# Fitting an antibody Fv to an SRPBCC family protein

A phenylalanine on a β-strand was the most distinctive residue of this site, an aromatic ring among mostly polar and charged neighbours. It belonged to an SRPBCC family protein from a Chloroflexota bacterium, and the sequence used may be just one domain. All structures here were models, and all binding outcomes were predictions drawn from them, not measurements.

Target sequence: MTKTKFDHITVQNDIHIHASPKSALATLSSPREYPLFLPSQISDFFPSGDGFSCKLSLPLLTETFSLTRTASDNFPVQYTATDQSRLRTLSWELTPESEREIHVRLVITIKKPRGILKTILEPLVLPVHLTQMARDTLWGLKQLLEN

Starting Fv: VH: QVQLTESGPGLVAPSQSLSITCTVSGFPLKMYAMHWVRQPPGKGLEWLVVILSNGDKTYNSALKSRLSISKDNSKSQVFLKMNSLQTDDTAMYYCARMDDHDYWGQGTTLTVSS VL: DIELTQSPATLSVTPGDSVSLSCRASQSIKLVLHWYQQKSHESPRLLIKYASKLMSGIPSRFSGSGSGTDFTLSINSVETEDFGMYFCQQAYYDQLTFGGGTKLEIK

This is the structural model for those sequences.
Amino acid sequence: MTKTKFDHITVQNDIHIHASPKSALATLSSPREYPLFLPSQISDFFPSGDGFSCKLSLPLLTETFSLTRTASDNFPVQYTATDQSRLRTLSWELTPESEREIHVRLVITIKKPRGILKTILEPLVLPVHLTQMARDTLWGLKQLLEN
Amino acid sequence: QVQLTESGPGLVAPSQSLSITCTVSGFPLKMYAMHWVRQPPGKGLEWLVVILSNGDKTYNSALKSRLSISKDNSKSQVFLKMNSLQTDDTAMYYCARMDDHDYWGQGTTLTVSS
Amino acid sequence: DIELTQSPATLSVTPGDSVSLSCRASQSIKLVLHWYQQKSHESPRLLIKYASKLMSGIPSRFSGSGSGTDFTLSINSVETEDFGMYFCQQAYYDQLTFGGGTKLEIK
């Protein structure tokens, strides 16, 4: 059964950044850099090996999550869950436009809710907040890399 | 109503082992990282170890060979063990939750003396 | 490996004075420096995270600044309850370290 495609919500957003691909790779591959740009919806950061753990605070979705980076020396930079959280993957895609111009896409996958009430309410509320979190994350990254 | 309470042996002879328990209330232990920090009398703070919400651990590298940490989420308890005690391990030992609302226990004193 | 050097070791002041406490890291810790207060016979209390983020419930006379290797905790118009020890802590590396502390005492 192909549960991952129909059991998950995918949130993606992208931004244009005036920075080099090399600096973006270095930042996104390093867990200890994440608290410098993560938005307020993601708090309680602690690094652990090649990953990190945090607290996600959104309407209808408040949980701790733990991610570890999959082996990669280049884009896409991918983190996968090491716990039972609904947040499952966090992935970064990059398209270079010049030496100092990049297009960055953030892709997040989240398990769908269980229970009748959340199944009805979440489609009305959660996508807006997930999209805003993704935008705030990308904006934070832009501020970090351009300064 | 968050509370952290350390309990330990108080006085221990050199070369023996320390076992200290931190009992927490007012929050679910499984959702937070927990730290141990010690403070020798009249001196500064020394971080010892963290156990993350998922159970991952990081130890102070200078003490790593002598330290272990574990927890029992259902009992709301965190456990610190330290082997091969020496007199310079005499200190106040704190457990702490270090996030946007930091919480520290009152500490428990360990004296290592012959 | 990261050393945090706090200066001065002791700072004697009169209530109402404004003061600055220094914390210097042996290598860059970006903005990941936190400040703690410890009054006599009490557990530490977090004042500031990430160099400048004032924690909830901490008086606005406290502020923090700095990045990289040089950090400052400032207290405008010291009050009697502010006397005690102040520690900086880096959390950029997975080996968390505290500075040696600055004692703020009444002149």

I use H: and L: for the antibody's heavy and light chains, and target residues have no prefix. Numbering runs sequentially along each chain rather than following an antibody scheme.

At the start, the heavy chain covered that ring, Phe46, along with nearby strand residues and the loop residue Asp44. The light chain met a helical patch of Arg32, Glu33, Pro35 and Leu36. Each mutant was made from the best design so far, the incumbent, and compared with it.

## Arginine in place of H:Lys30

If arginine took this CDR-H1 position, binding was likely to be poorer. The lysine had only grazed Thr64, yet the mutant could not be placed reliably on the target. The charge was unchanged, and so faint a contact did not explain the loss.

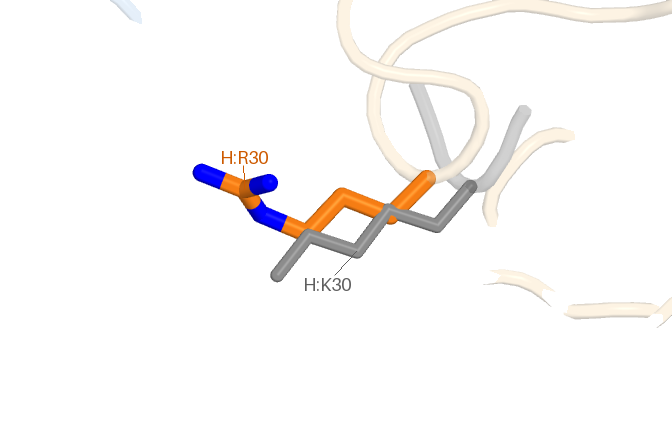
Arginine in place of H:Lys30, with the old side chain gray and the new one orange; target residues are blue in close-ups, but none is near enough to appear here. Each close-up shows one of several predicted models, with close polar atoms joined by dashes; the text goes by what most predictions agree on, which may be fewer bonds.

## Histidine in place of H:Asp56 and H:Asp100, aspartate in place of L:Lys30

Next to the incumbent, this triple mutant was predicted to bind worse, and its position on the target was uncertain. H:Asp56 had brushed Ser48, and H:Asp100 had sat near the similarly charged Asp44. L:Lys30 had formed a salt bridge with Glu33 and leaned on Leu36. Turning that attraction into repulsion was a plausible cause, though the histidines may have contributed.

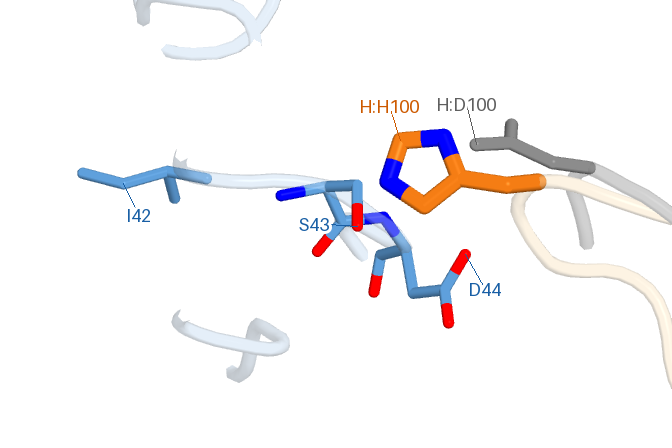
Histidine in place of H:Asp100, overlaid on the earlier design's pose, with Ile42, Ser43 and Asp44.

## Phenylalanine in place of H:Met98

With phenylalanine here in CDR-H3, predicted binding came out weaker, and no dependable complex emerged. The methionine had no consistent target contact, so the interface offered no explanation. Perhaps the rigid ring disturbed the loop.

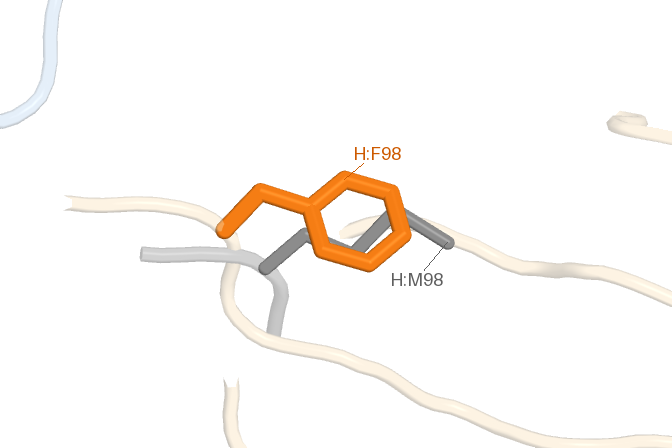
Phenylalanine in place of H:Met98, with no target residue close enough to draw.

## Asparagine in place of H:Asp100, leucine in place of L:Tyr92, phenylalanine in place of L:Tyr93

If these three replacements were made, binding was likely to be poorer, and the models settled on no clear arrangement. Both CDR-L3 tyrosines had rested against Arg32, while L:Tyr92 also touched and hydrogen-bonded to Glu33. Leucine cannot make that bond, which may have outweighed any relief from removing a negative charge near Asp44.

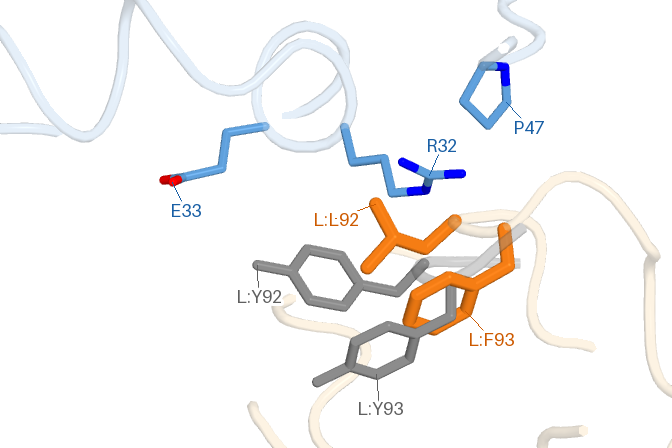
Leucine in place of L:Tyr92 and phenylalanine in place of L:Tyr93, with Arg32, Glu33 and Pro47.

## Glutamate in place of L:Asp94

Next to the incumbent, the glutamate mutant was predicted to bind better. The CDR-L3 aspartate had made no lasting contact, whereas glutamate lay against Pro47 and Ser48 and hydrogen-bonded to the backbone of Ser48 and Gly49. One extra methylene apparently brought the same carboxylate within reach. This mutant became the incumbent.

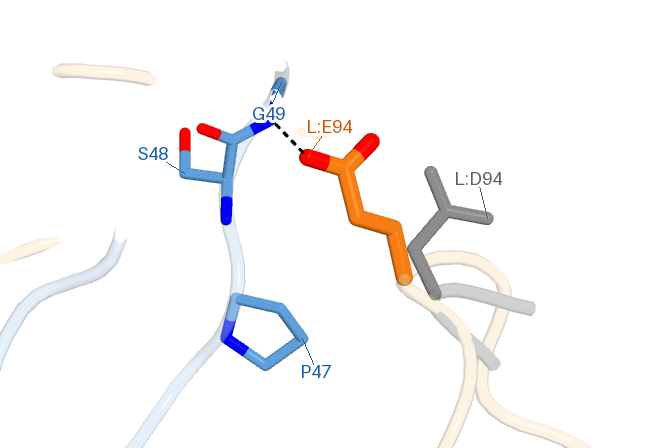
Glutamate in place of L:Asp94, with Pro47, Ser48 and Gly49.

## Serine in place of H:Asp99, methionine in place of L:Leu31

With this pair, predicted binding came out much stronger. H:Asp99 had pressed against Asp44, acid against acid, while the small, neutral serine only skimmed it. In CDR-L1, methionine settled against Leu36, which the leucine had hardly reached. Less repulsion and better hydrophobic contact could both have helped, and their shares could not be separated. Both replacements were carried forward.

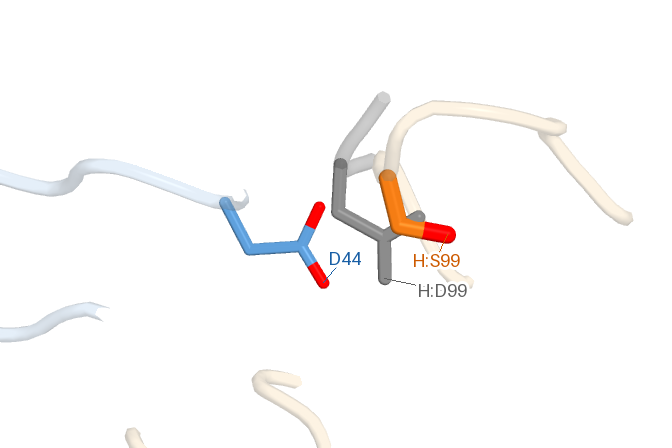
Serine in place of H:Asp99, with Asp44.

## Leucine in place of H:Met31, asparagine in place of H:Asp100

If both replacements were made, binding was likely to be poorer. Position H:31 shifted its contacts from Thr62 and Glu63 to Glu63 and Thr64. Despite its charge, H:Asp100 had formed a backbone hydrogen bond with Asp44 in the incumbent, whereas asparagine only brushed Ser43 and Asp44. Losing that bond may have cost more than neutralizing the charge gained.

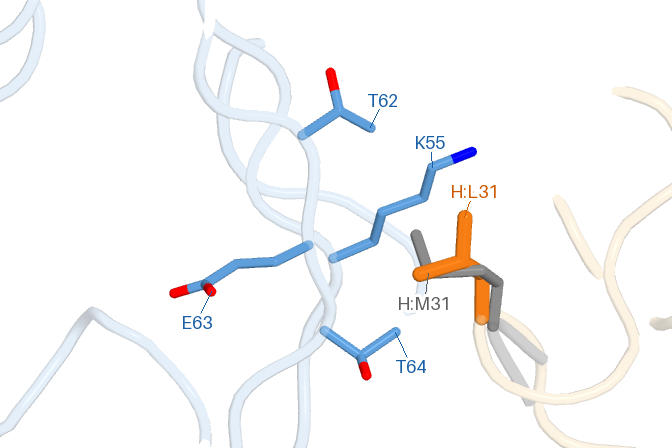
Leucine in place of H:Met31, with Lys55, Thr62, Glu63 and Thr64.

## Methionine in place of H:Tyr32

Next to the incumbent, the methionine mutant was predicted to bind worse. The CDR-H1 tyrosine had hydrogen-bonded to Lys55, but methionine, lacking a hydroxyl, merely grazed Asp44. The neighbours shifted too: H:Met31 gained a backbone hydrogen bond with Thr64 but left Thr62, and H:Ser53 lost its bond to Thr64. The tyrosine thus seemed both to engage Lys55 and to position the residues around it.

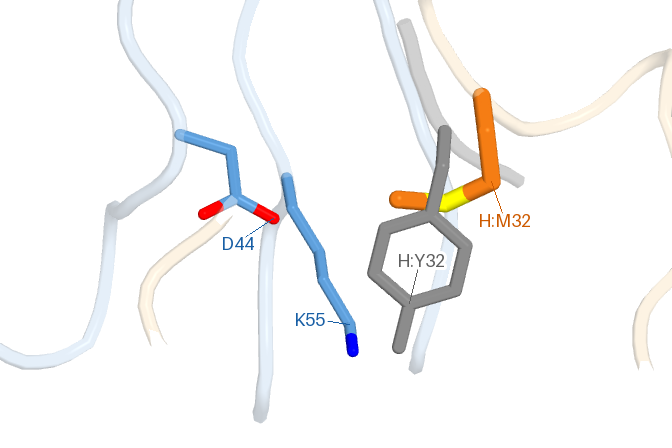
Methionine in place of H:Tyr32, with Asp44 and Lys55.

## Aspartate in place of H:Ser99, glutamate in place of H:Asp100

With these two acids, predicted binding came out much weaker. Glutamate kept the backbone hydrogen bond and the like-charge proximity to Asp44, so little visibly changed at H:100. Aspartate at H:99 again crowded Asp44, making renewed repulsion the likelier cause, though it was not tested alone.

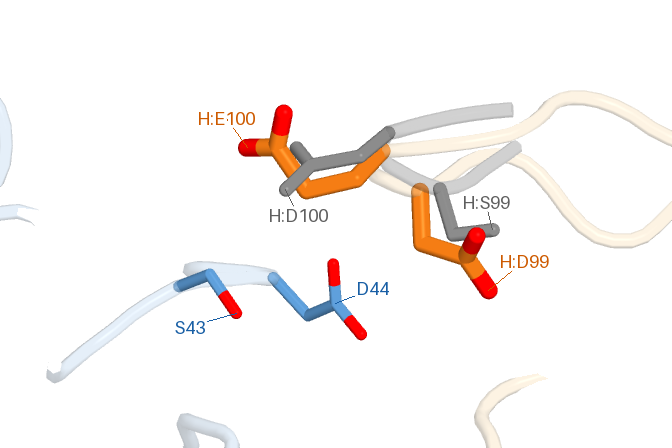
Aspartate in place of H:Ser99 and glutamate in place of H:Asp100, with Ser43 and Asp44.

## Glutamate in place of H:Met31, aspartate in place of H:Ser99, leucine in place of L:Met31

If this trio was introduced, binding was likely to be far poorer. Two of the replacements restored starting residues, bringing back the acid against Asp44 and loosening the contact with Leu36. H:Glu31 traded methionine's contacts with Thr62 and Glu63 for a backbone hydrogen bond with Thr64. The bonds from H:Ser53 to Thr64 and H:Asn54 to Ser66 also vanished, so the damage appeared widely spread.

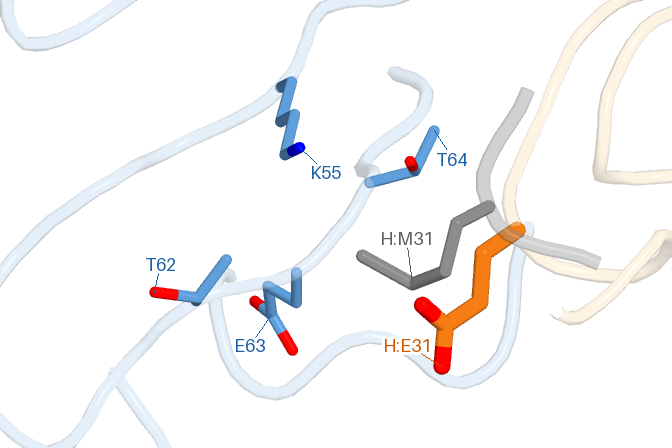
Glutamate in place of H:Met31, with Lys55, Thr62, Glu63 and Thr64.

## Tyrosine in place of H:Lys30, glutamate in place of L:Lys30, phenylalanine in place of L:Tyr92

Next to the incumbent, this mutant was predicted to bind far worse, and it could not be positioned with confidence. H:Lys30 had had little contact to lose, but both light-chain replacements affected partners of Glu33. One swapped its salt-bridging lysine for an acid, and the other removed a tyrosine hydroxyl. Together they probably undermined the hold on the helical patch.

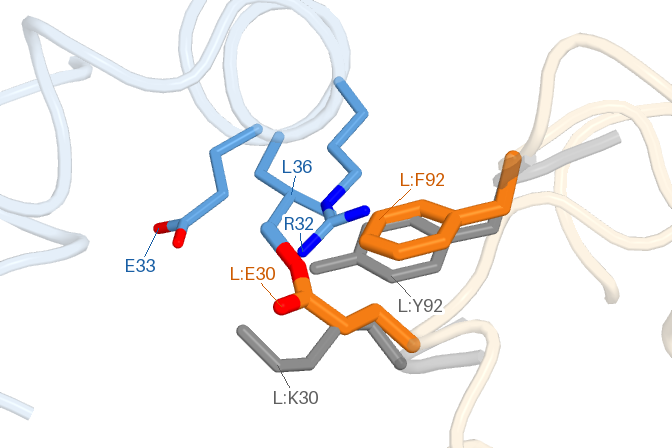
Glutamate in place of L:Lys30 and phenylalanine in place of L:Tyr92, with Arg32, Glu33 and Leu36.

## Leucine in place of H:Met31, isoleucine in place of H:Ala33

With these CDR-H1 replacements, predicted binding came out about equal, and the incumbent stayed. Leucine kept Glu63 but lost Thr62. Isoleucine touched Phe46 as alanine had, and H:Thr58 also reached the ring. Leucine at H:31 therefore looked tolerable, hinting that asparagine at H:100 had been the problem in their earlier pairing, unless isoleucine was compensating here.

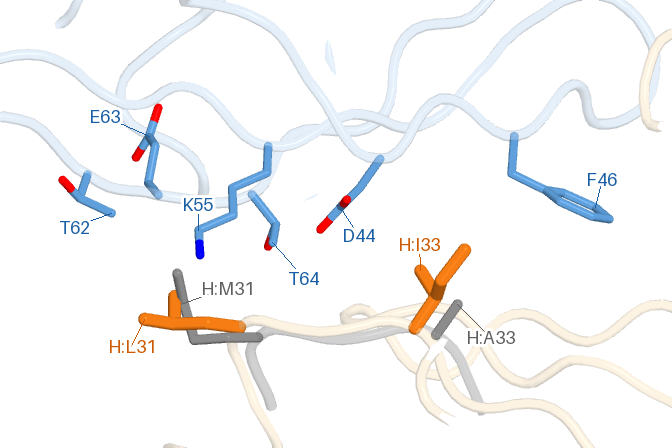
Leucine in place of H:Met31 and isoleucine in place of H:Ala33, with target residues including Phe46, Thr62 and Glu63.

## Phenylalanine in place of H:Leu52, alanine in place of H:Thr58, lysine in place of L:Ala91

If all three were made, binding was likely to be far poorer, with no trustworthy placement on the target. H:Leu52 had sat against Phe46, while H:Thr58 and L:Ala91 had lightly touched Ser48 and Pro47, respectively. A larger ring might have crowded Phe46, or lysine might have forced a long, charged chain into a tight space.

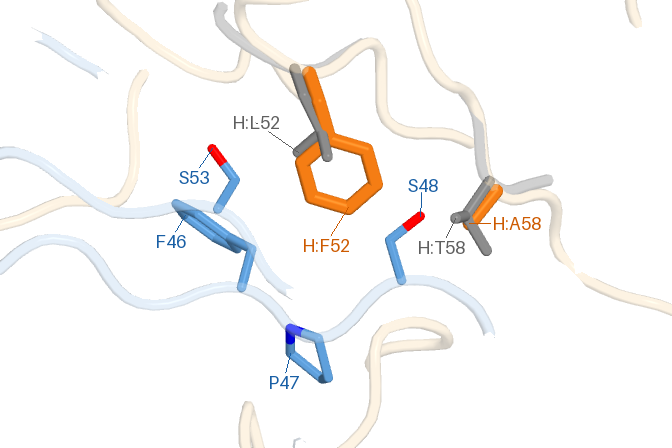
Phenylalanine in place of H:Leu52 and alanine in place of H:Thr58, overlaid on the earlier pose, with Phe46, Pro47, Ser48 and Ser53.

## Arginine in place of H:His35 and H:Ser99, glycine in place of H:Asp100

Next to the incumbent, this mutant was predicted to bind far worse, and its binding mode was unresolved. Positive charge near Asp44 sounds attractive, but one arginine displaced a histidine that contacted Phe46 and the other replaced a small serine. Their bulk was a possible cause, as was glycine loosening the backbone that had bonded to Asp44.

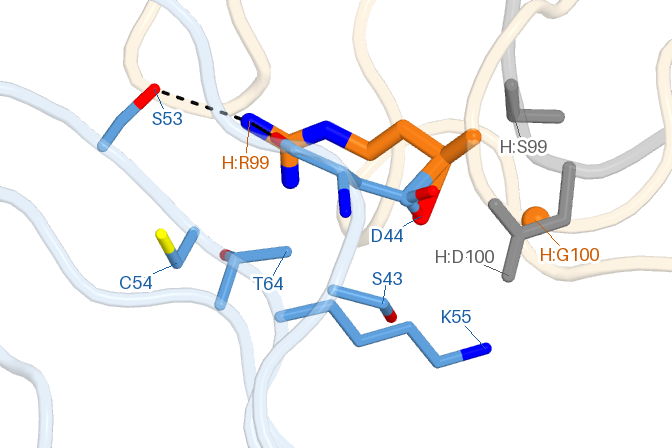
Arginine in place of H:Ser99 and glycine in place of H:Asp100, with target residues including Ser43, Asp44 and Lys55.

## Lysine in place of H:Ser99, serine in place of L:Tyr92

With this pair, predicted binding came out much weaker, and the models gave no convincing complex. Lysine might have paired with Asp44, which serine had just skimmed, but no such bridge could be established. Serine at L:92 also removed the ring that had covered Arg32 and Glu33, so the lysine could not be judged separately.

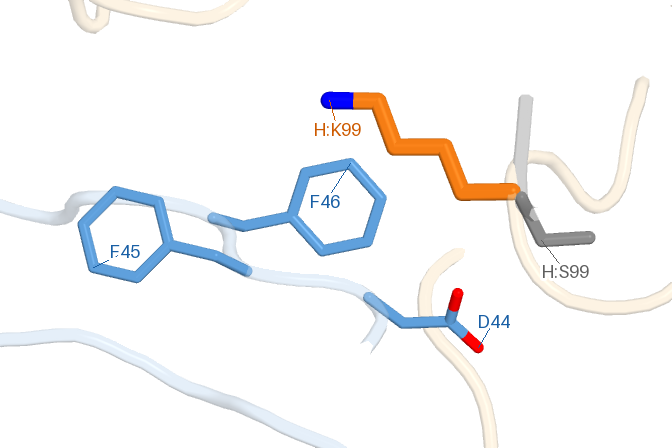
Lysine in place of H:Ser99, with Asp44, Phe45 and Phe46.

## Leucine in place of H:Asn54 and H:Asp100

If both leucines were introduced, binding was likely to be far poorer, and the Fv's placement was doubtful. H:Asn54 had hydrogen-bonded to Ser66, and H:Asp100 had made the backbone bond with Asp44. Hydrophobic side chains probably suited these polar surroundings badly.

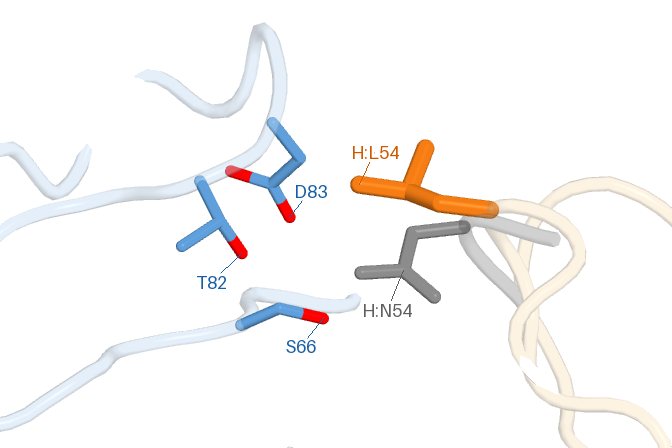
Leucine in place of H:Asn54, with Ser66, Thr82 and Asp83.

## Alanine in place of H:Ser53, phenylalanine in place of H:Thr58, serine in place of L:Lys30

Next to the incumbent, this mutant was predicted to bind better. In CDR-H2, alanine stayed against Thr64 without serine's hydrogen bond, and phenylalanine lay on Phe46 and Ser48, where threonine had only grazed Ser48. L:Ser30 replaced the salt bridge to Glu33 with a hydrogen bond and left Leu36, which L:Val32 now touched.

Elsewhere, H:His35 left Phe46, and L:Glu94 lost its contact with Pro47 and its bond to Gly49. The new aromatic contact was an appealing explanation for the net gain, but no mutant isolated it. All three replacements were kept.

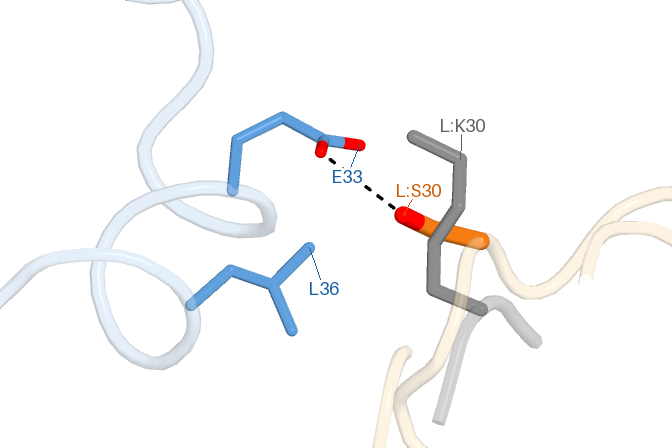
Serine in place of L:Lys30, with Glu33 and Leu36.

## The resulting design and what the target wants

That last mutant was the best overall, with a confidently modelled interface and far better predicted binding than the start. It carried H:Ala53, H:Phe58, H:Ser99, L:Ser30, L:Met31 and L:Glu94.

Final Fv: VH: QVQLTESGPGLVAPSQSLSITCTVSGFPLKMYAMHWVRQPPGKGLEWLVVILANGDKFYNSALKSRLSISKDNSKSQVFLKMNSLQTDDTAMYYCARMSDHDYWGQGTTLTVSS VL: DIELTQSPATLSVTPGDSVSLSCRASQSISMVLHWYQQKSHESPRLLIKYASKLMSGIPSRFSGSGSGTDFTLSINSVETEDFGMYFCQQAYYEQLTFGGGTKLEIK

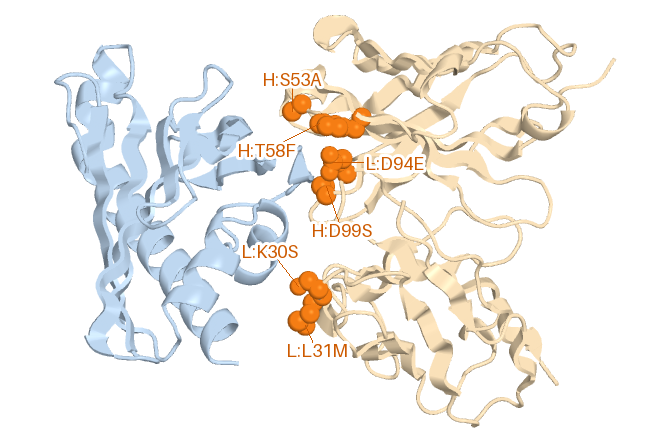
The final complex, with the target pale blue, the binder pale orange and side chains that differ from the start as orange spheres.

The predictions favored a mostly hydrophobic cradle for Phe46, formed by H:Val50, H:Leu52, H:Phe58 and L:Leu96. L:Glu94, which had outperformed the shorter aspartate, also ended up against that ring. Along the neighbouring strands, they favored hydrogen-bonding side chains for Lys55 and Ser66, namely H:Tyr32 and H:Asn54, with nonpolar H:Met31 and H:Ala53 lying over Thr62 to Thr64.

On the helical patch, the favored design kept L:Tyr92 and L:Tyr93 against Arg32 and L:Tyr50 on Pro35, with L:Met31 and L:Val32 covering Leu36. Glu33 was served by hydrogen-bond donors at L:30 and L:92, and a salt bridge was not required. Beside Asp44, the predictions favored a small, neutral residue at H:99 but aspartate at H:100, where every mutant carrying a replacement did worse.

What they argued against was an acid at H:99 or L:30, long basic side chains in the centre of the interface, and losing the tyrosines at H:32 or L:92. Of those warnings, only the one about H:Tyr32 rested on a single replacement, and the others were inferences from combinations.